Editing a minibinder against an Acetobacter DUF3574 protein

The target was the DUF3574 domain-containing protein from Acetobacter.

Target sequence: MQTRSDICRALTAEPTLTITLMFGLKRPHGVDITPHEWQDFIETTITPRFPSGLSVLPVEGQWQDRVTGKIGQEPSRFVLIAAPASTPHLAQKLTDIRSSYQHRFDQQAVGVTITPSCSAF

Starting binder: SLSREERELRAAEREFQRDIQNAKSDAEKIRALQRFVAKLREIRKKSGISPAQVYMIFEEHGNQLRVLVVFNGKLYFFVVTFKGPLLRQ

The two are predicted to dock like this:
Amino acid sequence: MQTRSDICRALTAEPTLTITLMFGLKRPHGVDITPHEWQDFIETTITPRFPSGLSVLPVEGQWQDRVTGKIGQEPSRFVLIAAPASTPHLAQKLTDIRSSYQHRFDQQAVGVTITPSCSAF
Amino acid sequence: SLSREERELRAAEREFQRDIQNAKSDAEKIRALQRFVAKLREIRKKSGISPAQVYMIFEEHGNQLRVLVVFNGKLYFFVVTFKGPLLRQ
């Protein structure tokens, strides 16, 4: 028997998946994504799919360009979602969000990680 | 209002950290966590705040429990280290 179920019960918590979506705010052509555009994307595209819990963290991404060797930086946002482990259509919801962002803001990718966890509501 | 809720959160955090620091067993650490969860639920209930705005996420990594508190769009992070593995019965 897994310790996770024991400690989750002890804390009156329930099984969840912790999802982190990673969005860059730079555009390849034009000005960076504005706070208004960002907030609109959250409200219209993310929140309706995950109404139970959503937090946004400002993050500064850093990388080394593989061709030039120069260090690049990009203001970014991480979106933290605590979703019930039984969330229907989870993969499709994440694909829809990521594809929508890529198309709306001409982005090549949106990062995602998923970790088993438990949450006390 | 919000400043009262934040003061209550800070008091709950201080008590939790003191309890963890003074705990002499894994059982005492679990009881400290239980009290912290209960206090956050009390703050939320008194204030009429939605569960979506105040909750806790627990992630087990070896002998550590990572605790993320979500409070009105703000994030607070704590680590509780246990003597035994969390995966044991």

Every statement about binding here was inferred from predicted structures, and nothing was measured.

The first mutant combined E60P in the binder's first strand with L86F in its C-terminal loop, and was predicted to be helpful. Glutamate 60 had rested against target I7, whereas proline only grazed target P116. Meanwhile, phenylalanine 86 turned a marginal contact with I7 into real packing, and binder L87 joined it. Covering that isoleucine with nonpolar side chains plausibly helped, though neither edit was tested alone. This became the working design.

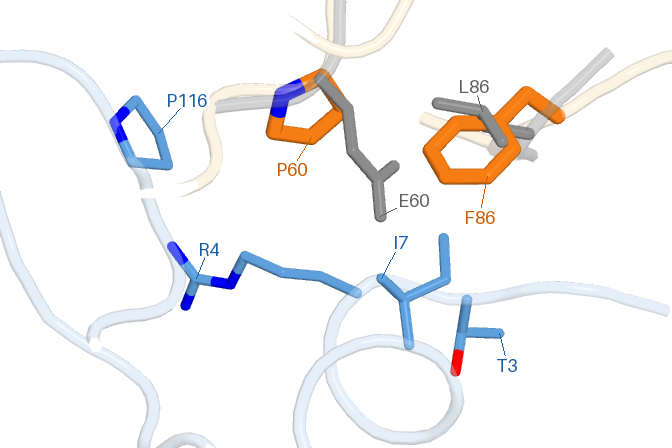
E60P and L86F near target T3, R4, I7 and P116, with old side chains gray, new ones orange and target residues blue. Each close-up shows one of several predicted models, with close polar atoms joined by dashes; some don't hold up in repeat predictions, and the text doesn't count them.

R41F, in helix 2, was predicted to be harmless but no improvement, and was not kept. Arginine had hydrogen-bonded to target T12 and to the backbone of T12 and F121. Phenylalanine cannot make those bonds and instead lay against target A120 and F121, so new packing may have offset the polar loss.

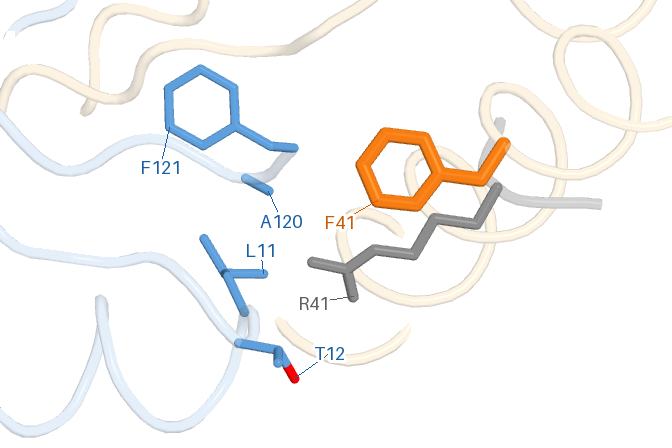
R41F beside target L11, T12, A120 and F121.

Pairing L33V in helix 2 with Y55G in strand 1 was predicted to be very harmful. The binder could no longer be placed reliably on the target. Leucine had covered target L11 and tyrosine had met target F121, so shrinking both probably removed important hydrophobic surface.

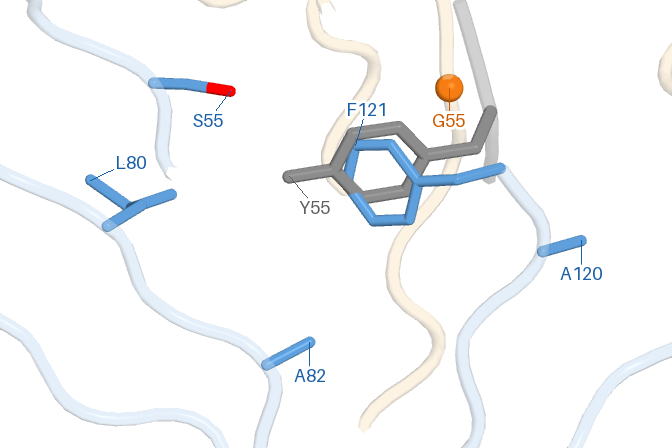
Y55G with target S55, L80, A82, A120 and F121.

The prediction for Q34I, in helix 2, was that it was harmful. Isoleucine still reached target A10 but gave up glutamine's hydrogen bond to that residue's backbone, and binder L87 slipped off target I7. A backbone group likely suited a polar partner better than a hydrocarbon.

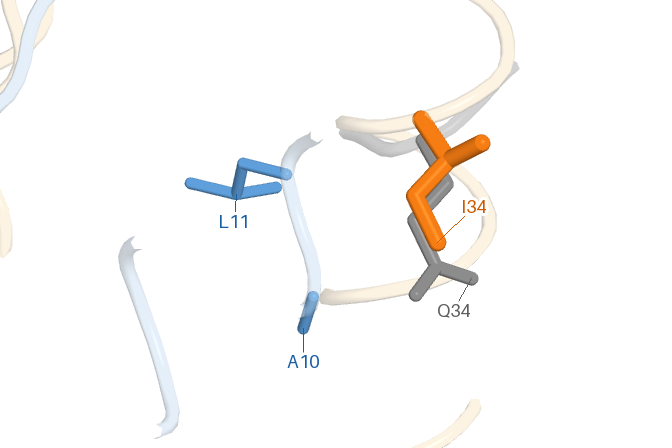
Q34I next to target A10 and L11.

I30T, one turn earlier in the same helix, was predicted to be helpful and joined the working design. Isoleucine had only skimmed target A10 and L11, while the smaller threonine settled against target I7. Binder P60 now met target R4, and binder L87 left I7 for target M1 and a backbone hydrogen bond with target Q2. The benefit may have come from better seating of the target's N-terminal segment.

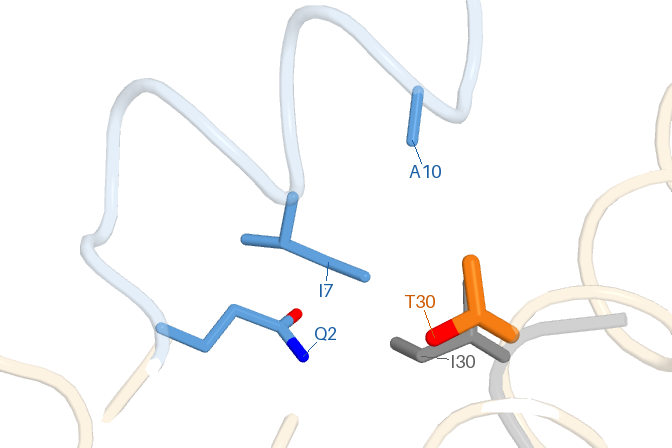
I30T with target Q2, I7 and A10.

Together, P51L in a loop, L65Y in strand 2 and L75T in strand 3 were predicted to be severely harmful, leaving no trustworthy binding arrangement. Proline had sat against target F121, leucine 65 lightly against target I7 and L11, and leucine 75 against target L57 and L80. A looser loop, crowding by tyrosine or lost hydrophobic contact could each have been responsible.

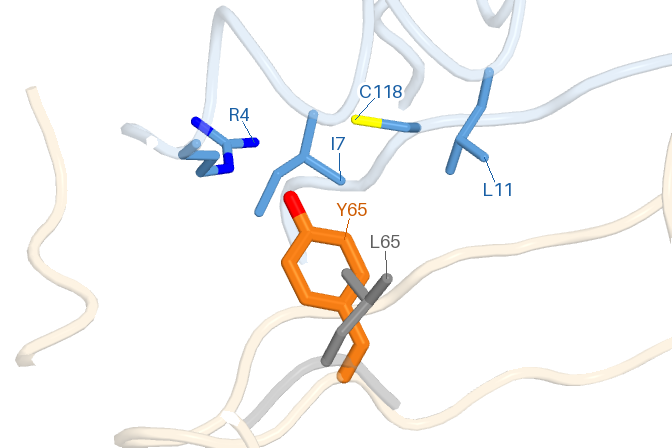
L65Y among target R4, I7, L11 and C118.

A mutant carrying Q34I, R41F, Y55F and the strand 2 edit V70Q was predicted to be very harmful. Its placement was too uncertain to read new contacts. The first two edits removed the side chains that had hydrogen-bonded to target A10, T12 and F121. Y55F deleted a hydroxyl from the ring lying on target A82 and F121, and V70Q changed a faint neighbor of target S55. Their effects could not be separated.

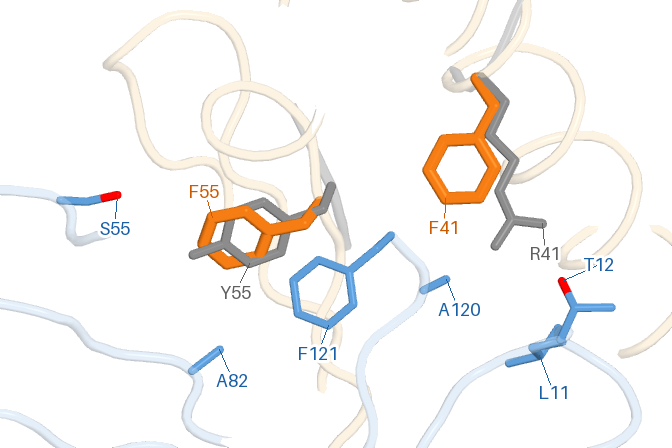
Y55F and R41F laid onto the earlier design's pose, with target L11, T12, S55, A82, A120 and F121.

L9N in helix 1 plus G84K in the C-terminal loop was predicted to be harmless, and the working design stayed unchanged. Position 9 had no stable target contact either way, and the lysine merely brushed target Q2. Binder R88 came near the like-charged target R4 and binder L87 lost target T3, at no evident net cost.

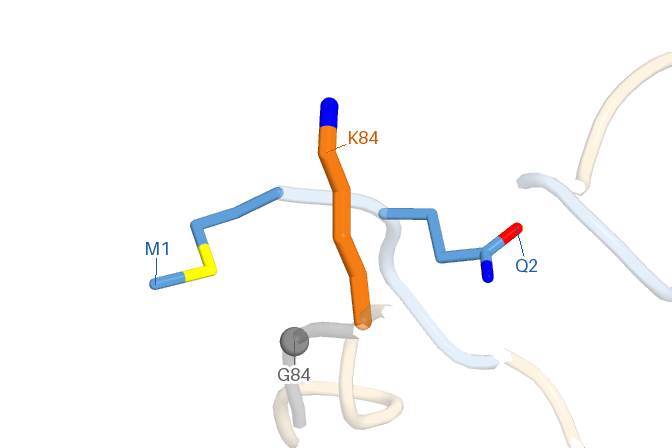
G84K near target M1 and Q2.

A52S, in the loop before strand 1, was predicted to be strongly harmful. The new serine actually made closer contact with the target's own S52 than alanine had. Farther away, binder P60 and L87 moved onto target I7 from R4 and M1, and binder F86 lost target Q2. These shifts did not clearly explain so large a penalty.

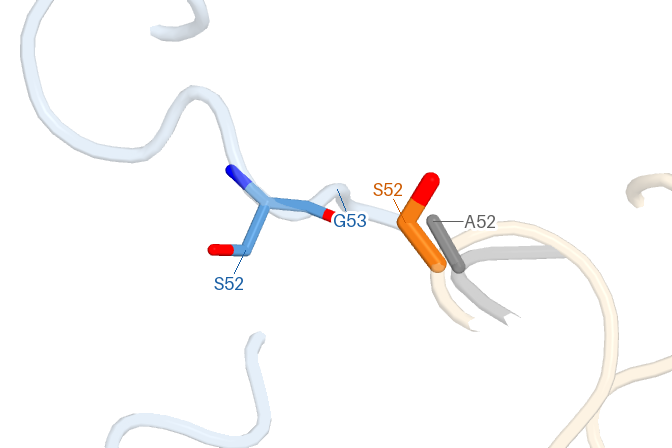
Binder edit A52S beside target S52 and G53.

Combining A52S and G84K with E59Q in strand 1 was predicted to be helpful, and all three were carried forward. Glutamate had hydrogen-bonded to target T18 and leaned on target S117. Glutamine lay against target T115 and S117 and hydrogen-bonded to the latter. Binder S52 and K84 made only glancing contacts. Given their earlier results, E59Q was the likeliest contributor, perhaps because an amide can donate hydrogen bonds as well as accept them, but this mutant did not isolate it.

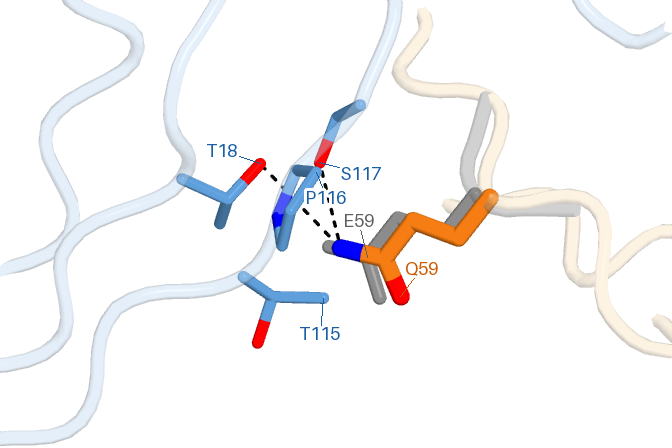
E59Q with target T18, T115, P116 and S117.

For S47A, in helix 2, the predicted effect was very harmful, and no dependable complex emerged. Serine 47 had made no consistent contact with the target, so the interface offered no explanation. Its hydroxyl may have supported the binder's own structure.

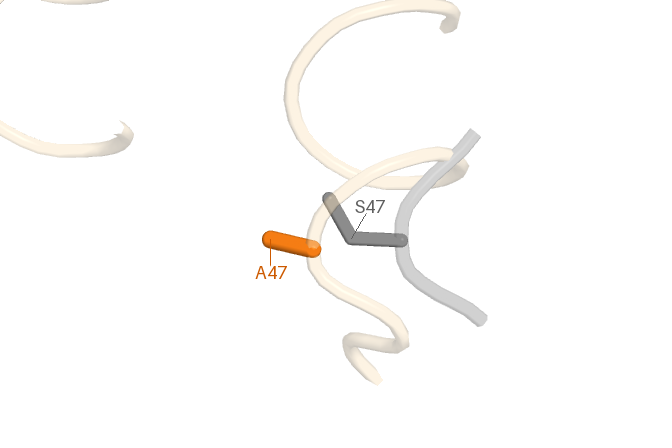
S47A laid onto the earlier design's pose, with no target residue close enough to draw.

F58I in strand 1 with L75K in strand 3 was predicted to be very harmful. Isoleucine kept the contacts with target L11 and C118, including the backbone hydrogen bond to C118, but did not reach target A13 as the ring had. Lysine still lay against target L57, bringing a charge near a hydrophobic residue. Binder Q59 also lost its bond to target S117. Either edit could have done the damage.

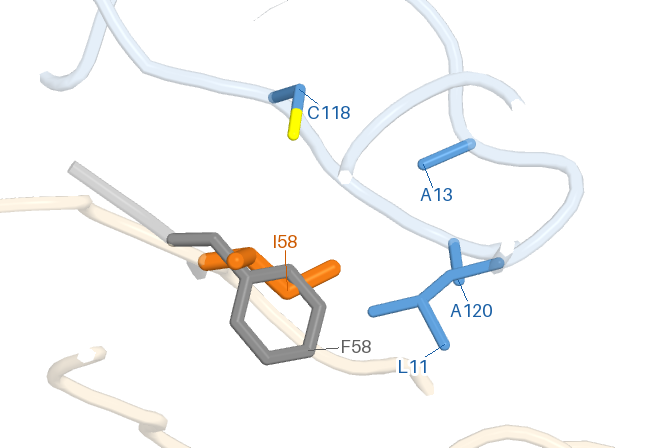
F58I among target L11, A13, C118 and A120.

The strand edits L65F and L75I were predicted to be harmful as a pair. Both added packing: phenylalanine engaged target I7 and L11 more fully, and isoleucine reached target L80 as well as L57. However, binder T30 lost target I7 and binder Q59 lost its hydrogen bond to target S117. The extra hydrophobic contact may have displaced more useful interactions.

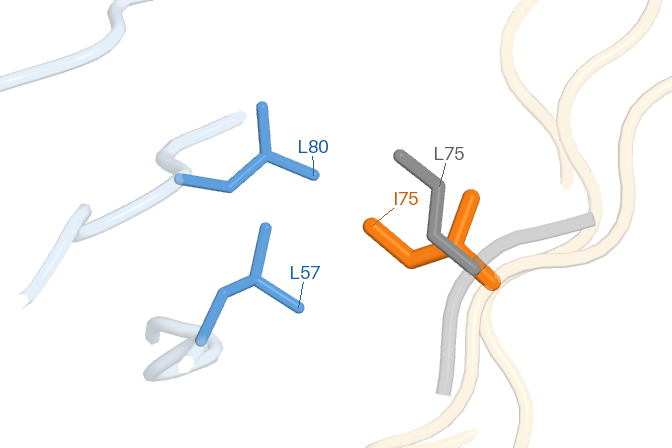
L75I next to target L57 and L80.

D26T and A27E in helix 2, Q64L in strand 2 and F77Q in strand 3 were jointly predicted to be helpful, and all entered the working design. None of the old residues had held a target contact, and of the new ones only threonine 26 came within reach, grazing target M1. The contacts did not explain the gain.

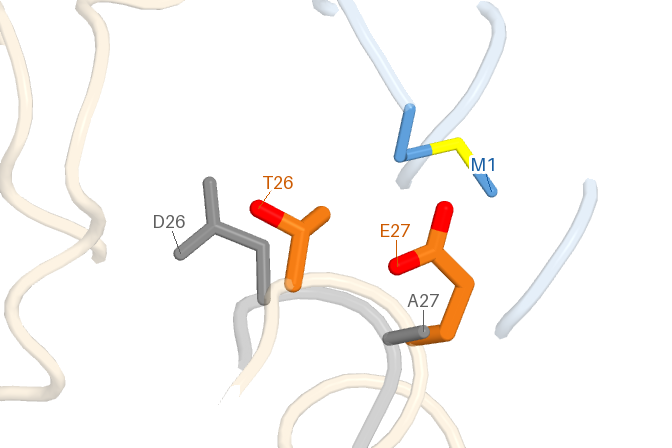
D26T and A27E with target M1.

Reverting position 59 with Q59E was predicted to be very harmful. Glutamate kept the hydrogen bond to target T18 and the contact with target T115, but lost target S117 altogether, while binder F58 came off target A13. This single edit isolated the value of glutamine, and suggested that a neutral amide served the two target hydroxyls better than a carboxylate did.

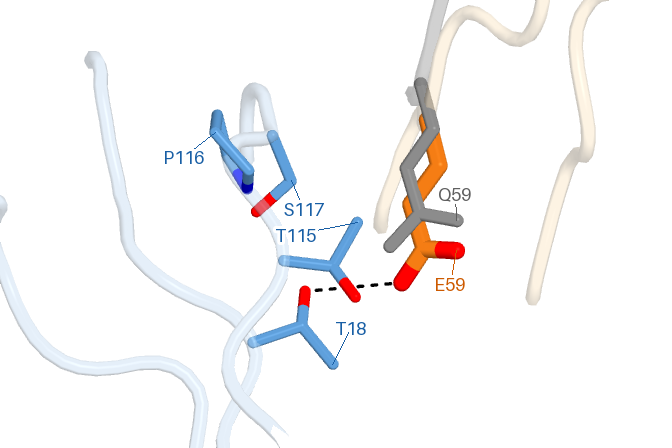
Q59E beside target T18, T115, P116 and S117.

R41V in helix 2, with the loop edits S52G, F86M and L87Y, was predicted to be severely harmful. Valine lost arginine's hydrogen bonds to target T12 and F121, while binder position 52 stayed peripheral. The binder's tail let go: position 86 left target I7, position 87 lost its backbone bonds to target Q2 and R4, and binder Q89 lost contacts with target T3 and S5. Releasing two anchoring regions at once probably accounted for the drop.

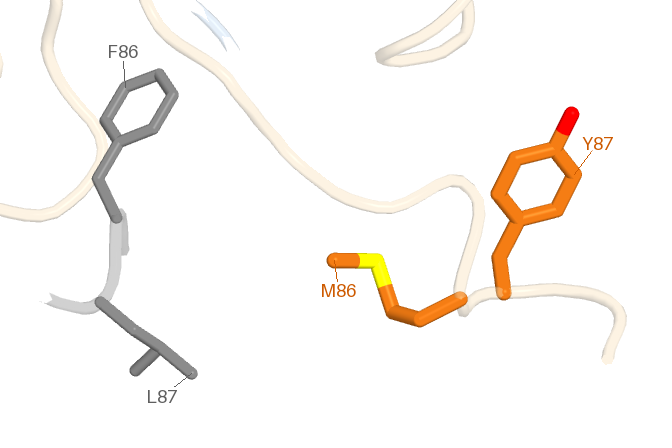
F86M and L87Y, with the old binder laid onto the new pose and no target residue close enough to draw.

The best design overall was the one completed by D26T, A27E, Q64L and F77Q, which also carried E60P, L86F, I30T, A52S, E59Q and G84K. It was predicted to bind far better than the starting binder, with a confidently modelled interface.

Final binder: SLSREERELRAAEREFQRDIQNAKSTEEKTRALQRFVAKLREIRKKSGISPSQVYMIFQPHGNLLRVLVVFNGKLYQFVVTFKKPFLRQ

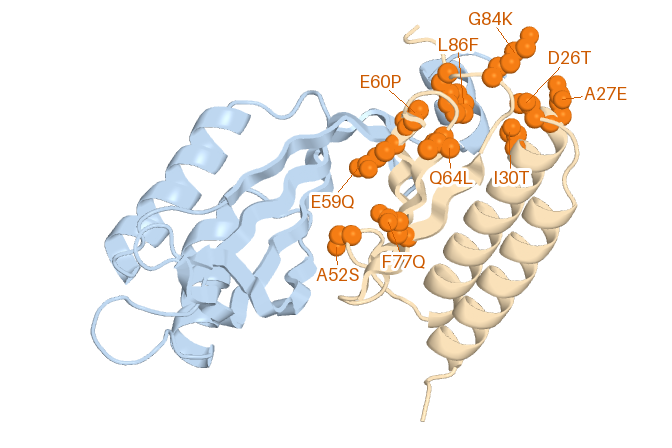
The whole final complex, with the target pale blue, the binder pale orange and side chains that differ from the start as orange spheres.

The predictions favored a binder whose first strand paired with the target backbone, binder M56 with target A120 and binder F58 with target C118. Along that strand, the best design kept aromatic rings at 55, against target A82 and F121, and at 58, across target L11, A13 and C118. Glutamine at 59, bonding to target T18 and S117, was strongly preferred to glutamate. Hydrophobic binder L33, V37 and L75 covered target L11, A120 and L57, although none was tested alone.

In helix 2, the predictions favored threonine at 30 beside target I7 and a hydrogen-bonding glutamine at 34, while 41 accepted arginine or phenylalanine. The target's N-terminal segment was held by binder P60, the ring of binder F86 and backbone bonds from binder L87 and Q89. The predictions disfavored combinations that shrank the hydrophobic contact residues, put a polar side chain at 75 or an aromatic at 65, or detached the tail. Even small edits called for caution, since S47A and A52S were each very harmful alone, though the latter was tolerated alongside E59Q and G84K.